# Substitutions in a nanobody against a DUF3791 protein

The target is a DUF3791 domain-containing protein from Bacteroidales: MVSAKIEYIIMLIKLFARHFGLSFQQAYRYVSIHQGIEYAEQHYNVLHTLSFEDQVEGLATYCHKKGGTLI

The starting binder is a nanobody, numbered sequentially along its chain: QGQLVESGGGLVQPGGSLRLSCADAGDLFSIRTMAWYRQAPGKERELVARITSRGSTNYADFVKGRFTISRDNAKSTLYLQMNSLKPEDTAMYYCARRVFDPETLEKYDYWGQGTRVTVSA

Here is the predicted structure of the unmutated complex.
């Protein structure tokens, strides 16, 4: 059963990649390593209702708090 | 949370120009929506200009093309170029960072201490 949540997370990672000029694979790896998938799962019910900019900002901020650096 | 430090204010004649700067010591400048607000004596603080992380801008109606907001992500610095200044532009100018808290999913503004702009004959 592929949930709407999984499809949403894939879309969010694509938006993240586009914002930071990354390939999908680079964005997926970065987000996954810094617990961003879990973040998106935990907050799905509210997160997906926000603007795309806020969704990407939230994901980036969370990953940064978990030790990530995008340079 | 990091400090915002405004500079570039001063005394200028009507029609003159000033460039305000805001150095952001905080993390993640490149993903933040940034803004300039102003507050004249006896008035409420009002938005002057906003710029998103991707560079999209929004200006208050009173700006009428006279001011330009910009950002330099490499230097973590926000700018406001102010041209054709009028006495009505006299105010304290504040840099603001909009912060999205990823765990509460709420937004709030973090403010600098401001820089004073005085436009007088």
């Amino acid at each position: 059963m592929v949930s709407a949540k999984i499809e949403y997370i894939i879309m969010l990672i694509k938006l993240f990649a586009r914002h930071f000029g990354l390939s999908f694979q680079q964005a997926y790896r970065y987000v996954s390593i810094h617990q961003g998938i879990e973040y998106a799962e935990q907050h799905y019910n509210v997160l997906h209702t926000l603007s795309f900019e806020d969704q990407v900002e939230g994901l980036a901020t969370y990953c940064h708090k978990k030790g990530g650096t995008l340079i | 949370q990091g400090q915002l430090v405004e500079s570039g204010g001063g005394l200028v004649q009507p029609g003159g120009s000033l460039r305000l700067s805001c150095a952001d010591a905080g993390d993640l400048f490149s993903i933040r929506t940034m803004a300039w607000y102003r507050q004249a004596p006896g008035k409420e603080r009002e938005l002057v200009a906003r710029i998103t992380s991707r560079g999209s801008t929004n200006y208050a109606d009173f700006v009428k093309g006279r001011f330009t907001i910009s950002r330099d992500n490499a230097k973590s610095t926000l700018y406001l170029q102010m041209n054709s200044l009028k006495p009505e532009d006299t105010a304290m100018y504040y840099c603001a960072r909009r912060v999205f808290d990823p765990e509460t999913l709420e937004k709030y503004d973090y403010w600098g201490q401001g820089t004073r702009v005085t436009v007088s004959a």

Nothing here has been tested in an assay; all structures and effects on binding are a model's predictions.

1. Phe100→Tyr, in the binder's CDR3, is predicted to impair binding. The phenylalanine rests against target Leu50, Asp54, Glu57 and Gly58 and makes a backbone hydrogen bond to Glu57. With tyrosine, the model cannot place the binder reliably. The added hydroxyl may be hard to accommodate in this patch, and the starting design remains the baseline.

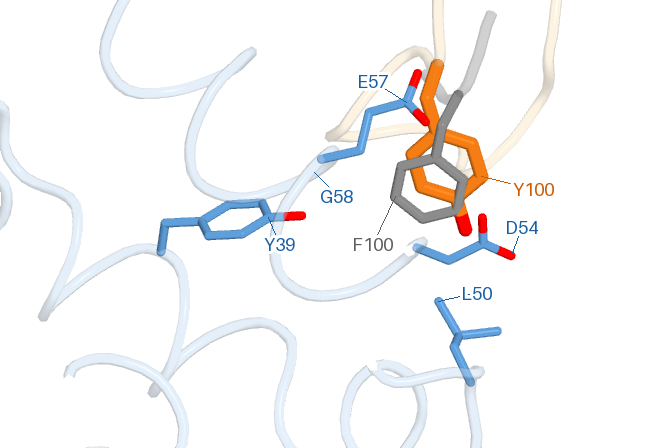
Phe100→Tyr beside target Leu50, Asp54, Glu57 and Gly58, with the old side chain in gray, the new one in orange and target residues in blue. In every panel, a dashed line is a polar contact in that particular model; the text goes by what most predictions agree on, which may be fewer bonds.

2. Arg32→Thr, in CDR1, ranks lower than the baseline and is dropped. Arginine forms a salt bridge with target Glu57, which a short, neutral threonine cannot reproduce. The variant's position on the target is uncertain, but losing that charge pairing is a plausible cause.

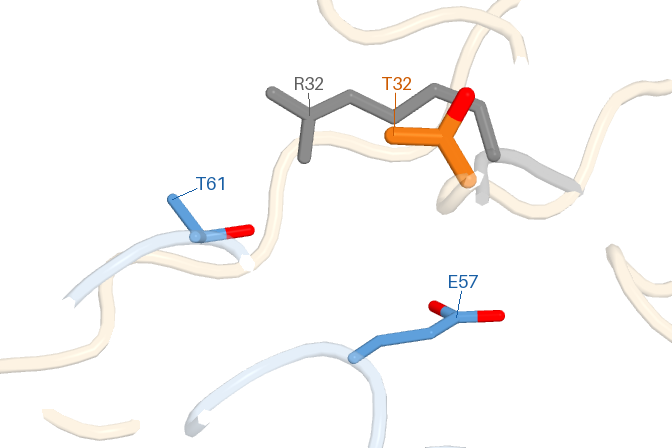
Arg32→Thr with target Glu57 and Thr61.

3. Leu105→Val, in CDR3, is predicted to be harmful. Leucine lies against target His43 and Val46, whereas the valine variant yields no dependable complex. Valine is also hydrophobic, but it is shorter and branches nearer the backbone, so it may not reach this surface. Leucine stays.

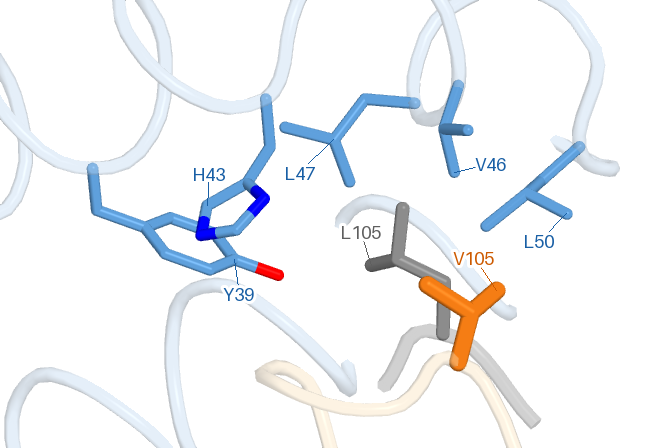
Leu105→Val near target His43, Val46 and Leu47.

4. Leu28→Ser, in CDR1, is predicted to diminish binding. In the baseline, leucine covers target Thr61 and His64. A small, polar serine would offer them much less nonpolar surface, although the model gives no trustworthy arrangement in which to check this. The substitution is set aside.

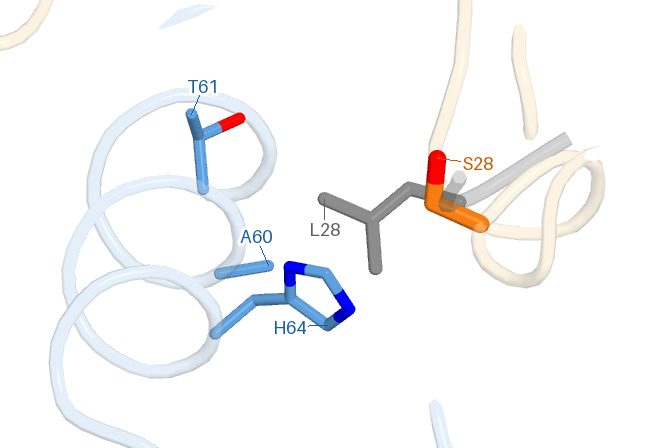
Leu28→Ser beside target Ala60, Thr61 and His64.

5. With Pro102→Ile, in CDR3, the design ranks lower. Proline nestles among target Tyr39, Gly58, Thr61 and Tyr62, with a backbone hydrogen bond to Tyr39. The isoleucine variant has no well-defined binding mode. Proline's compact ring restricts the backbone and may hold the loop in a shape that suits this site, so the baseline keeps a potentially useful constraint.

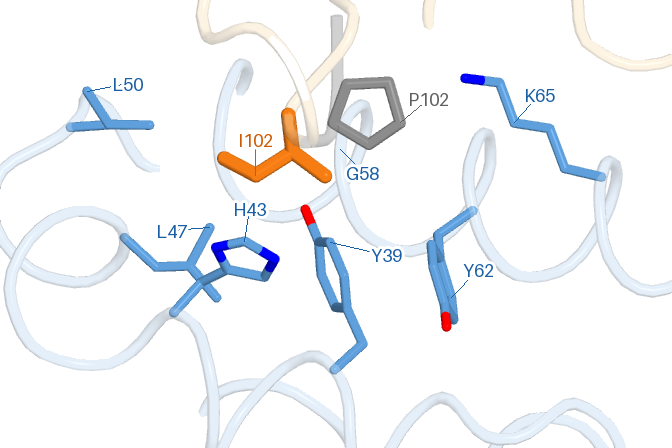
Pro102→Ile among target residues including Tyr39, Gly58 and Tyr62.

6. Ser30→Gly, in CDR1, is predicted to be harmless, ranking about level with the baseline. Serine only grazes target His19, and glycine does the same. The side chain seems to contribute little in this design, and with nothing gained, serine is retained.

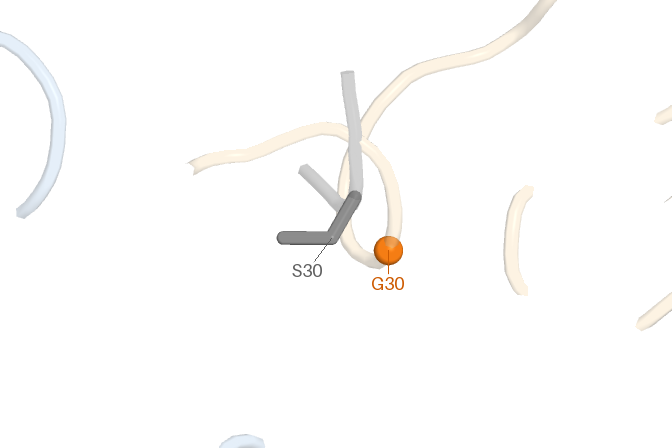
Ser30→Gly, with no target residue near enough to be drawn.

7. Lys107→Tyr, in CDR3, is predicted to boost binding greatly and becomes part of the baseline. Lysine's salt bridge with target Asp54 gives way to a tyrosine that both hydrogen-bonds to that residue and leans on it. Elsewhere, binder Ser30 gains a hydrogen bond to target His19, while binder Leu28 loses contact with target Thr61. A flexible salt bridge can be worth little in water, which may explain why a ring offering both packing and a polar contact does better.

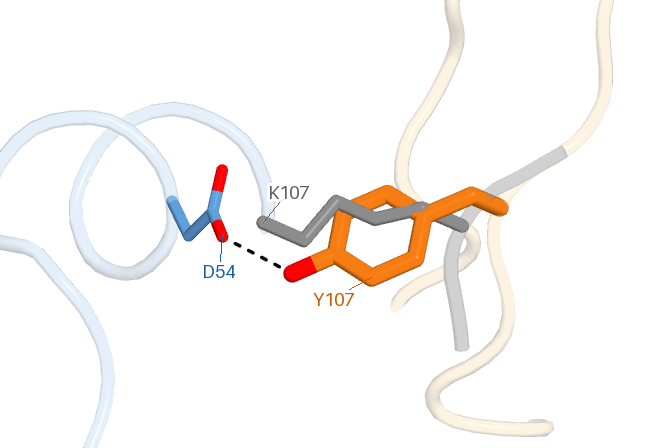
Lys107→Tyr next to target Asp54.

8. Ile31→Lys/Phe100→Ser/Tyr107→His, spanning CDR1 and CDR3, is predicted to be very damaging and is discarded. On the target, the isoleucine touches His19, Phe20 and Glu57, the phenylalanine covers Leu50, Glu57 and Gly58, and the tyrosine engages Asp54. The variant cannot be positioned with confidence. Adding a charge beside an aromatic patch, removing a ring and shortening a hydrogen-bonding side chain could each hurt, but this step cannot separate them.

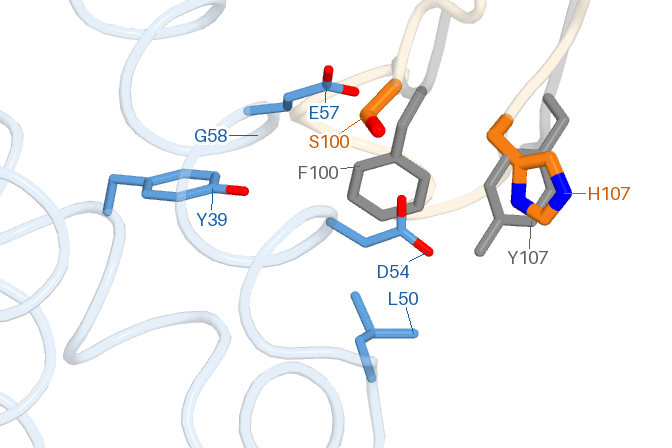
Phe100→Ser and Tyr107→His with target Leu50, Asp54, Glu57 and Gly58.

9. Pro102→Lys ranks far lower, leaving the baseline unchanged. Proline's contacts with target Tyr39, Gly58, Thr61 and Tyr62 are replaced by no clear arrangement at all. A long, flexible, charged side chain is probably a poor match for this uncharged, partly aromatic site, and the loop also loses proline's stiffness.

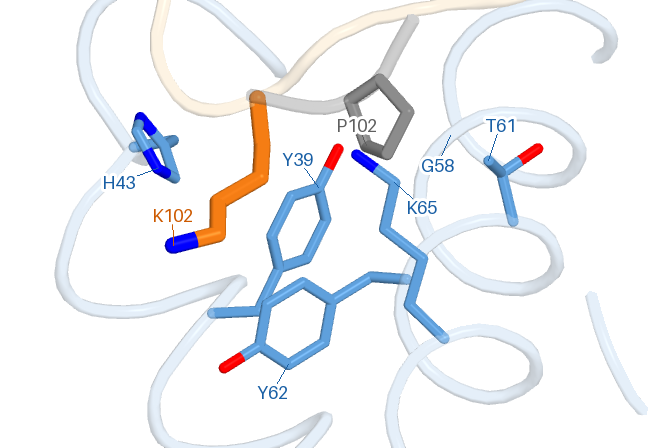
Pro102→Lys near target Tyr39, Thr61, Tyr62 and Lys65.

10. Pro102→Leu is predicted to impair binding severely and is not kept. Leucine might seem better suited than lysine to the target tyrosines that proline touches, yet the model again finds no convincing complex. Together with step 5, this suggests that hydrophobicity alone does not satisfy the position.

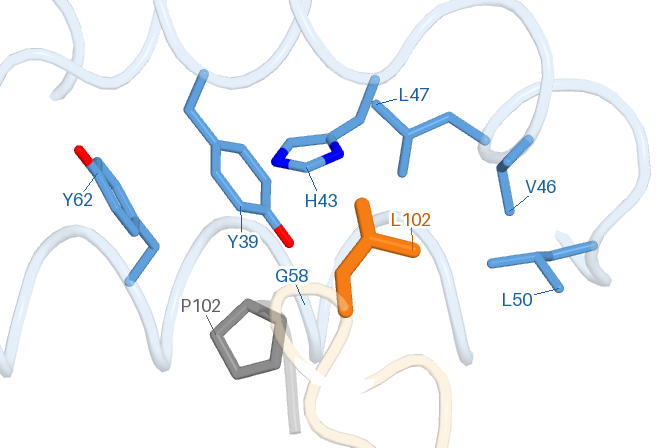
Pro102→Leu with target Tyr39, Leu47, Gly58 and Tyr62.

11. The CDR3 combination Phe100→Ile/Pro102→Val/Tyr107→Arg ranks far lower. Isoleucine touches target Asp54 and Glu57 but lacks the ring's contacts with Leu50 and Gly58 and the backbone hydrogen bond to Glu57. Valine also leaves target Gly58, while gaining contact with Lys65 and a backbone hydrogen bond to Tyr39. Arginine pairs with target Asp54. Elsewhere, binder Arg54 gains a salt bridge with target Glu53, and binder Asp27 and Glu103 lose their packing against target His64 and Tyr62, respectively. The new polar contacts apparently fail to offset the lost fit, and the baseline stands.

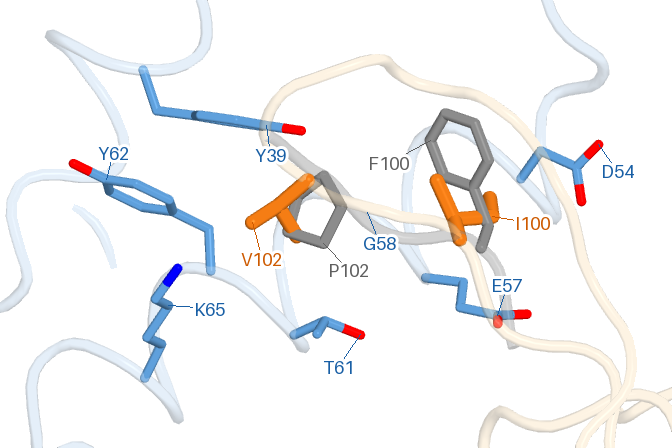
Pro102→Val and Phe100→Ile among target Tyr39, Asp54, Glu57, Thr61 and Tyr62.

12. Asp101→Glu, in CDR3, is predicted to improve binding and is carried forward. Aspartate hardly reaches target Lys65, whereas glutamate forms a salt bridge with it. Binder Phe100 also regains contact with target Asp54. Since the charge is unchanged, the likely benefit is the extra methylene, which brings the carboxylate within range of its partner.

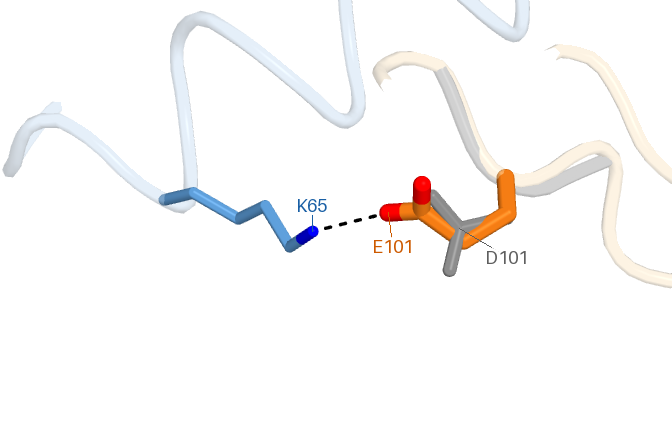
Asp101→Glu beside target Lys65.

13. On its own, Pro102→Val is predicted to diminish binding sharply, so proline stays. Valine still touches target Tyr39, Gly58, Thr61 and Tyr62, but the current baseline's backbone hydrogen bond to Tyr39 disappears. Packing is also lost between binder Phe100 and target Asp54, and between binder Glu103 and target Tyr62. Meanwhile, binder Arg54 comes close to the similarly charged target Arg18. The substitution seems to disturb the fit well beyond its own site.

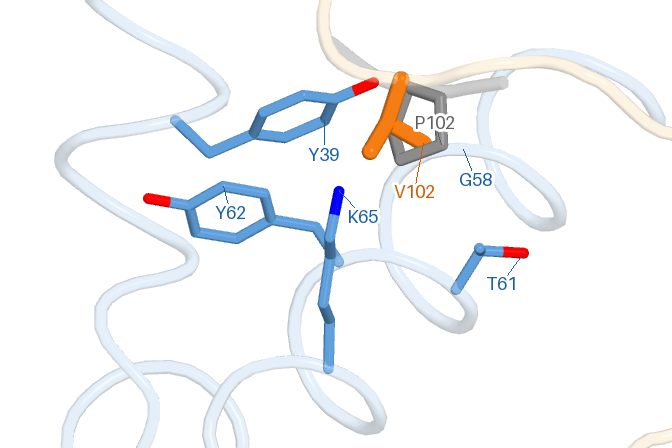
Pro102→Val with target Tyr39, Gly58, Thr61 and Tyr62.

14. Ile31→Val/Thr52→Ser/Arg54→Gly, across CDR1 and CDR2, ranks higher and becomes the baseline. Valine preserves isoleucine's contacts with target His19, Phe20 and Glu57. Serine hydrogen-bonds to target Glu53, which threonine only brushes, and glycine exchanges arginine's packing against that glutamate for a backbone hydrogen bond. Binder Leu28 also recovers its contact with target Thr61. Smaller side chains may let the loops settle closer, though no single substitution can be credited.

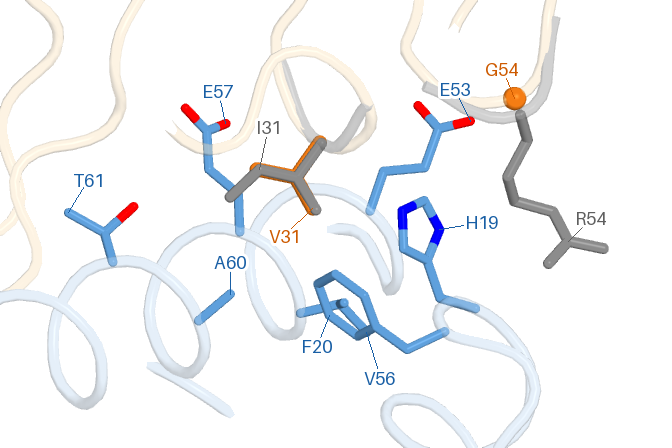
Ile31→Val and Arg54→Gly near target His19, Phe20, Glu53 and Glu57.

15. Ser30→Phe, in CDR1, is predicted to be damaging and is left out. The ring reaches target Phe20 and the backbone hydrogen bond to target His19 survives, but serine's additional hydrogen bond to His19 is gone. Binder Leu28 and Val31 also lose touch with target Ala60 and His19, respectively. Because glycine is tolerated in step 6, albeit on an earlier baseline, added bulk may matter more than the missing hydroxyl.

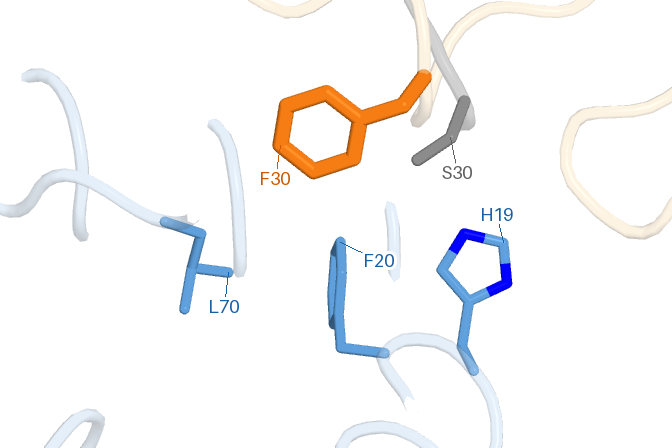
Ser30→Phe beside target His19, Phe20 and Leu70.

16. Gly54→Asn, in CDR2, is predicted to be tolerated, with no real change in rank. In place of glycine's backbone hydrogen bond, asparagine makes its own hydrogen bond to target Glu53 and rests against it. However, binder Ser52 loses its bond to the same glutamate. The gains and losses appear to cancel, and the baseline keeps glycine.

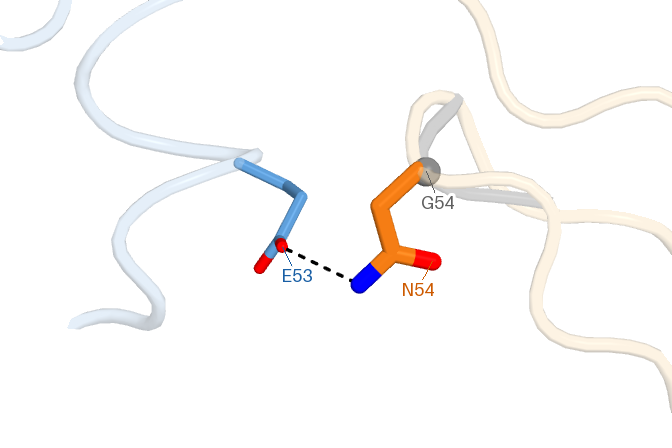
Gly54→Asn next to target Glu53.

17. Pro102→Ile, now applied to the current baseline, ranks far lower and is rejected. Isoleucine meets target Tyr39, His43 and Leu47, giving up proline's contacts with target Gly58, Thr61 and Tyr62 and the backbone hydrogen bond to Tyr39. Binder Arg98 loses its salt bridge with target Glu57, and binder Phe100 and Glu103 part from target Gly58 and Tyr62, respectively. As with valine, the pattern suggests that proline helps position much of CDR3.

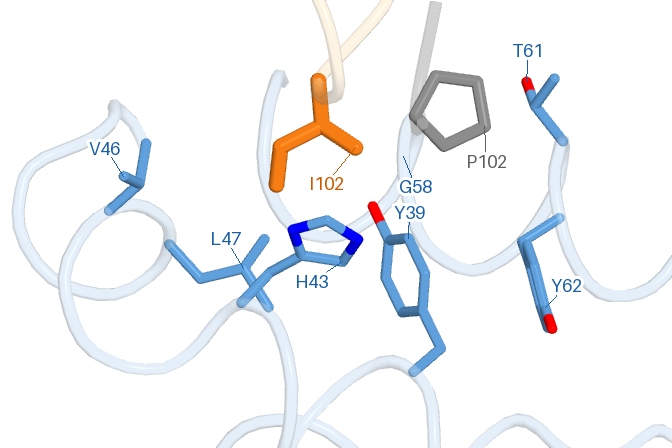
Pro102→Ile among target Tyr39, His43, Leu47, Gly58, Thr61 and Tyr62.

18. Leu105→Phe, in CDR3, ranks about the same, and leucine is retained. In this baseline leucine touches only target Val46, while phenylalanine extends to His43 and Leu47 as well. The contacts do not explain why the broader coverage brings no gain. Alongside step 3, the result suggests that this position accepts a larger hydrophobic side chain more readily than a shorter one.

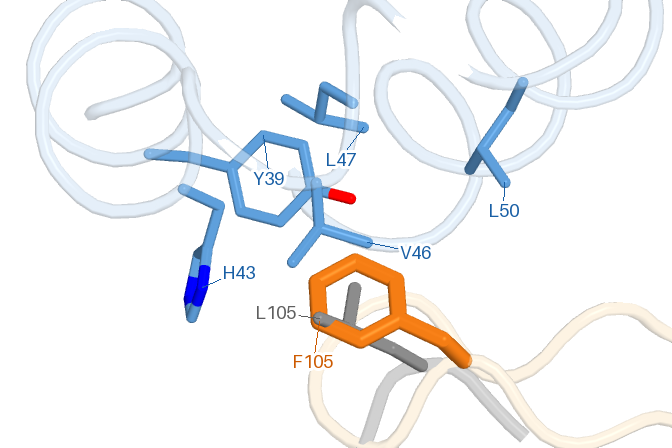
Leu105→Phe with target His43, Val46 and Leu47.

The best design overall comes from step 14 and carries Ile31→Val/Thr52→Ser/Arg54→Gly/Asp101→Glu/Lys107→Tyr. It ranks far higher than the start, and its interface is modelled with confidence.

Its sequence is: QGQLVESGGGLVQPGGSLRLSCADAGDLFSVRTMAWYRQAPGKERELVARISSGGSTNYADFVKGRFTISRDNAKSTLYLQMNSLKPEDTAMYYCARRVFEPETLEYYDYWGQGTRVTVSA

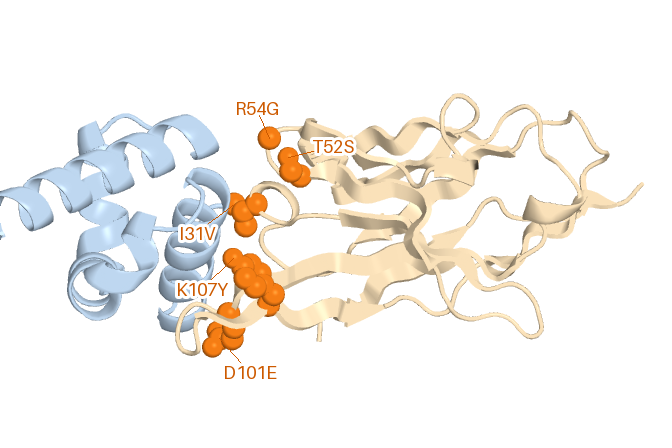
The whole final complex, with the target in pale blue, the binder in pale orange and the side chains that differ from the start as orange spheres.

For this target, the predictions favor a CDR3 built around Phe100 and Pro102. The phenylalanine covers target Leu50, Glu57 and Gly58, while the proline fits against target Tyr39, Gly58, Thr61 and Tyr62. Nearby, binder position 105 suits leucine or phenylalanine against target Val46.

Around that core, they favor polar partners with suitable reach. Binder Arg32 pairs with target Glu57, and binder Arg98, which is never varied, pairs with both Asp54 and Glu57. Glutamates at binder positions 101 and 103 meet target Lys65. At binder position 107, tyrosine against target Asp54 gives the largest predicted gain, even though it replaces a salt bridge.

In CDR1, the preferred design keeps Leu28 against target Ala60, Thr61 and His64, a small residue at 30 beside target His19, and a modest hydrophobic one at 31 against target Phe20. In CDR2, it offers hydrogen bonds to target Glu53, with serine at 52 and glycine at 54, where asparagine does about as well.

The predictions argue against replacing the binder's Pro102, even with a hydrophobic residue, and against adding a hydroxyl to Phe100, removing the charge at 32, shortening the leucines at 28 and 105, or placing a bulky ring at 30.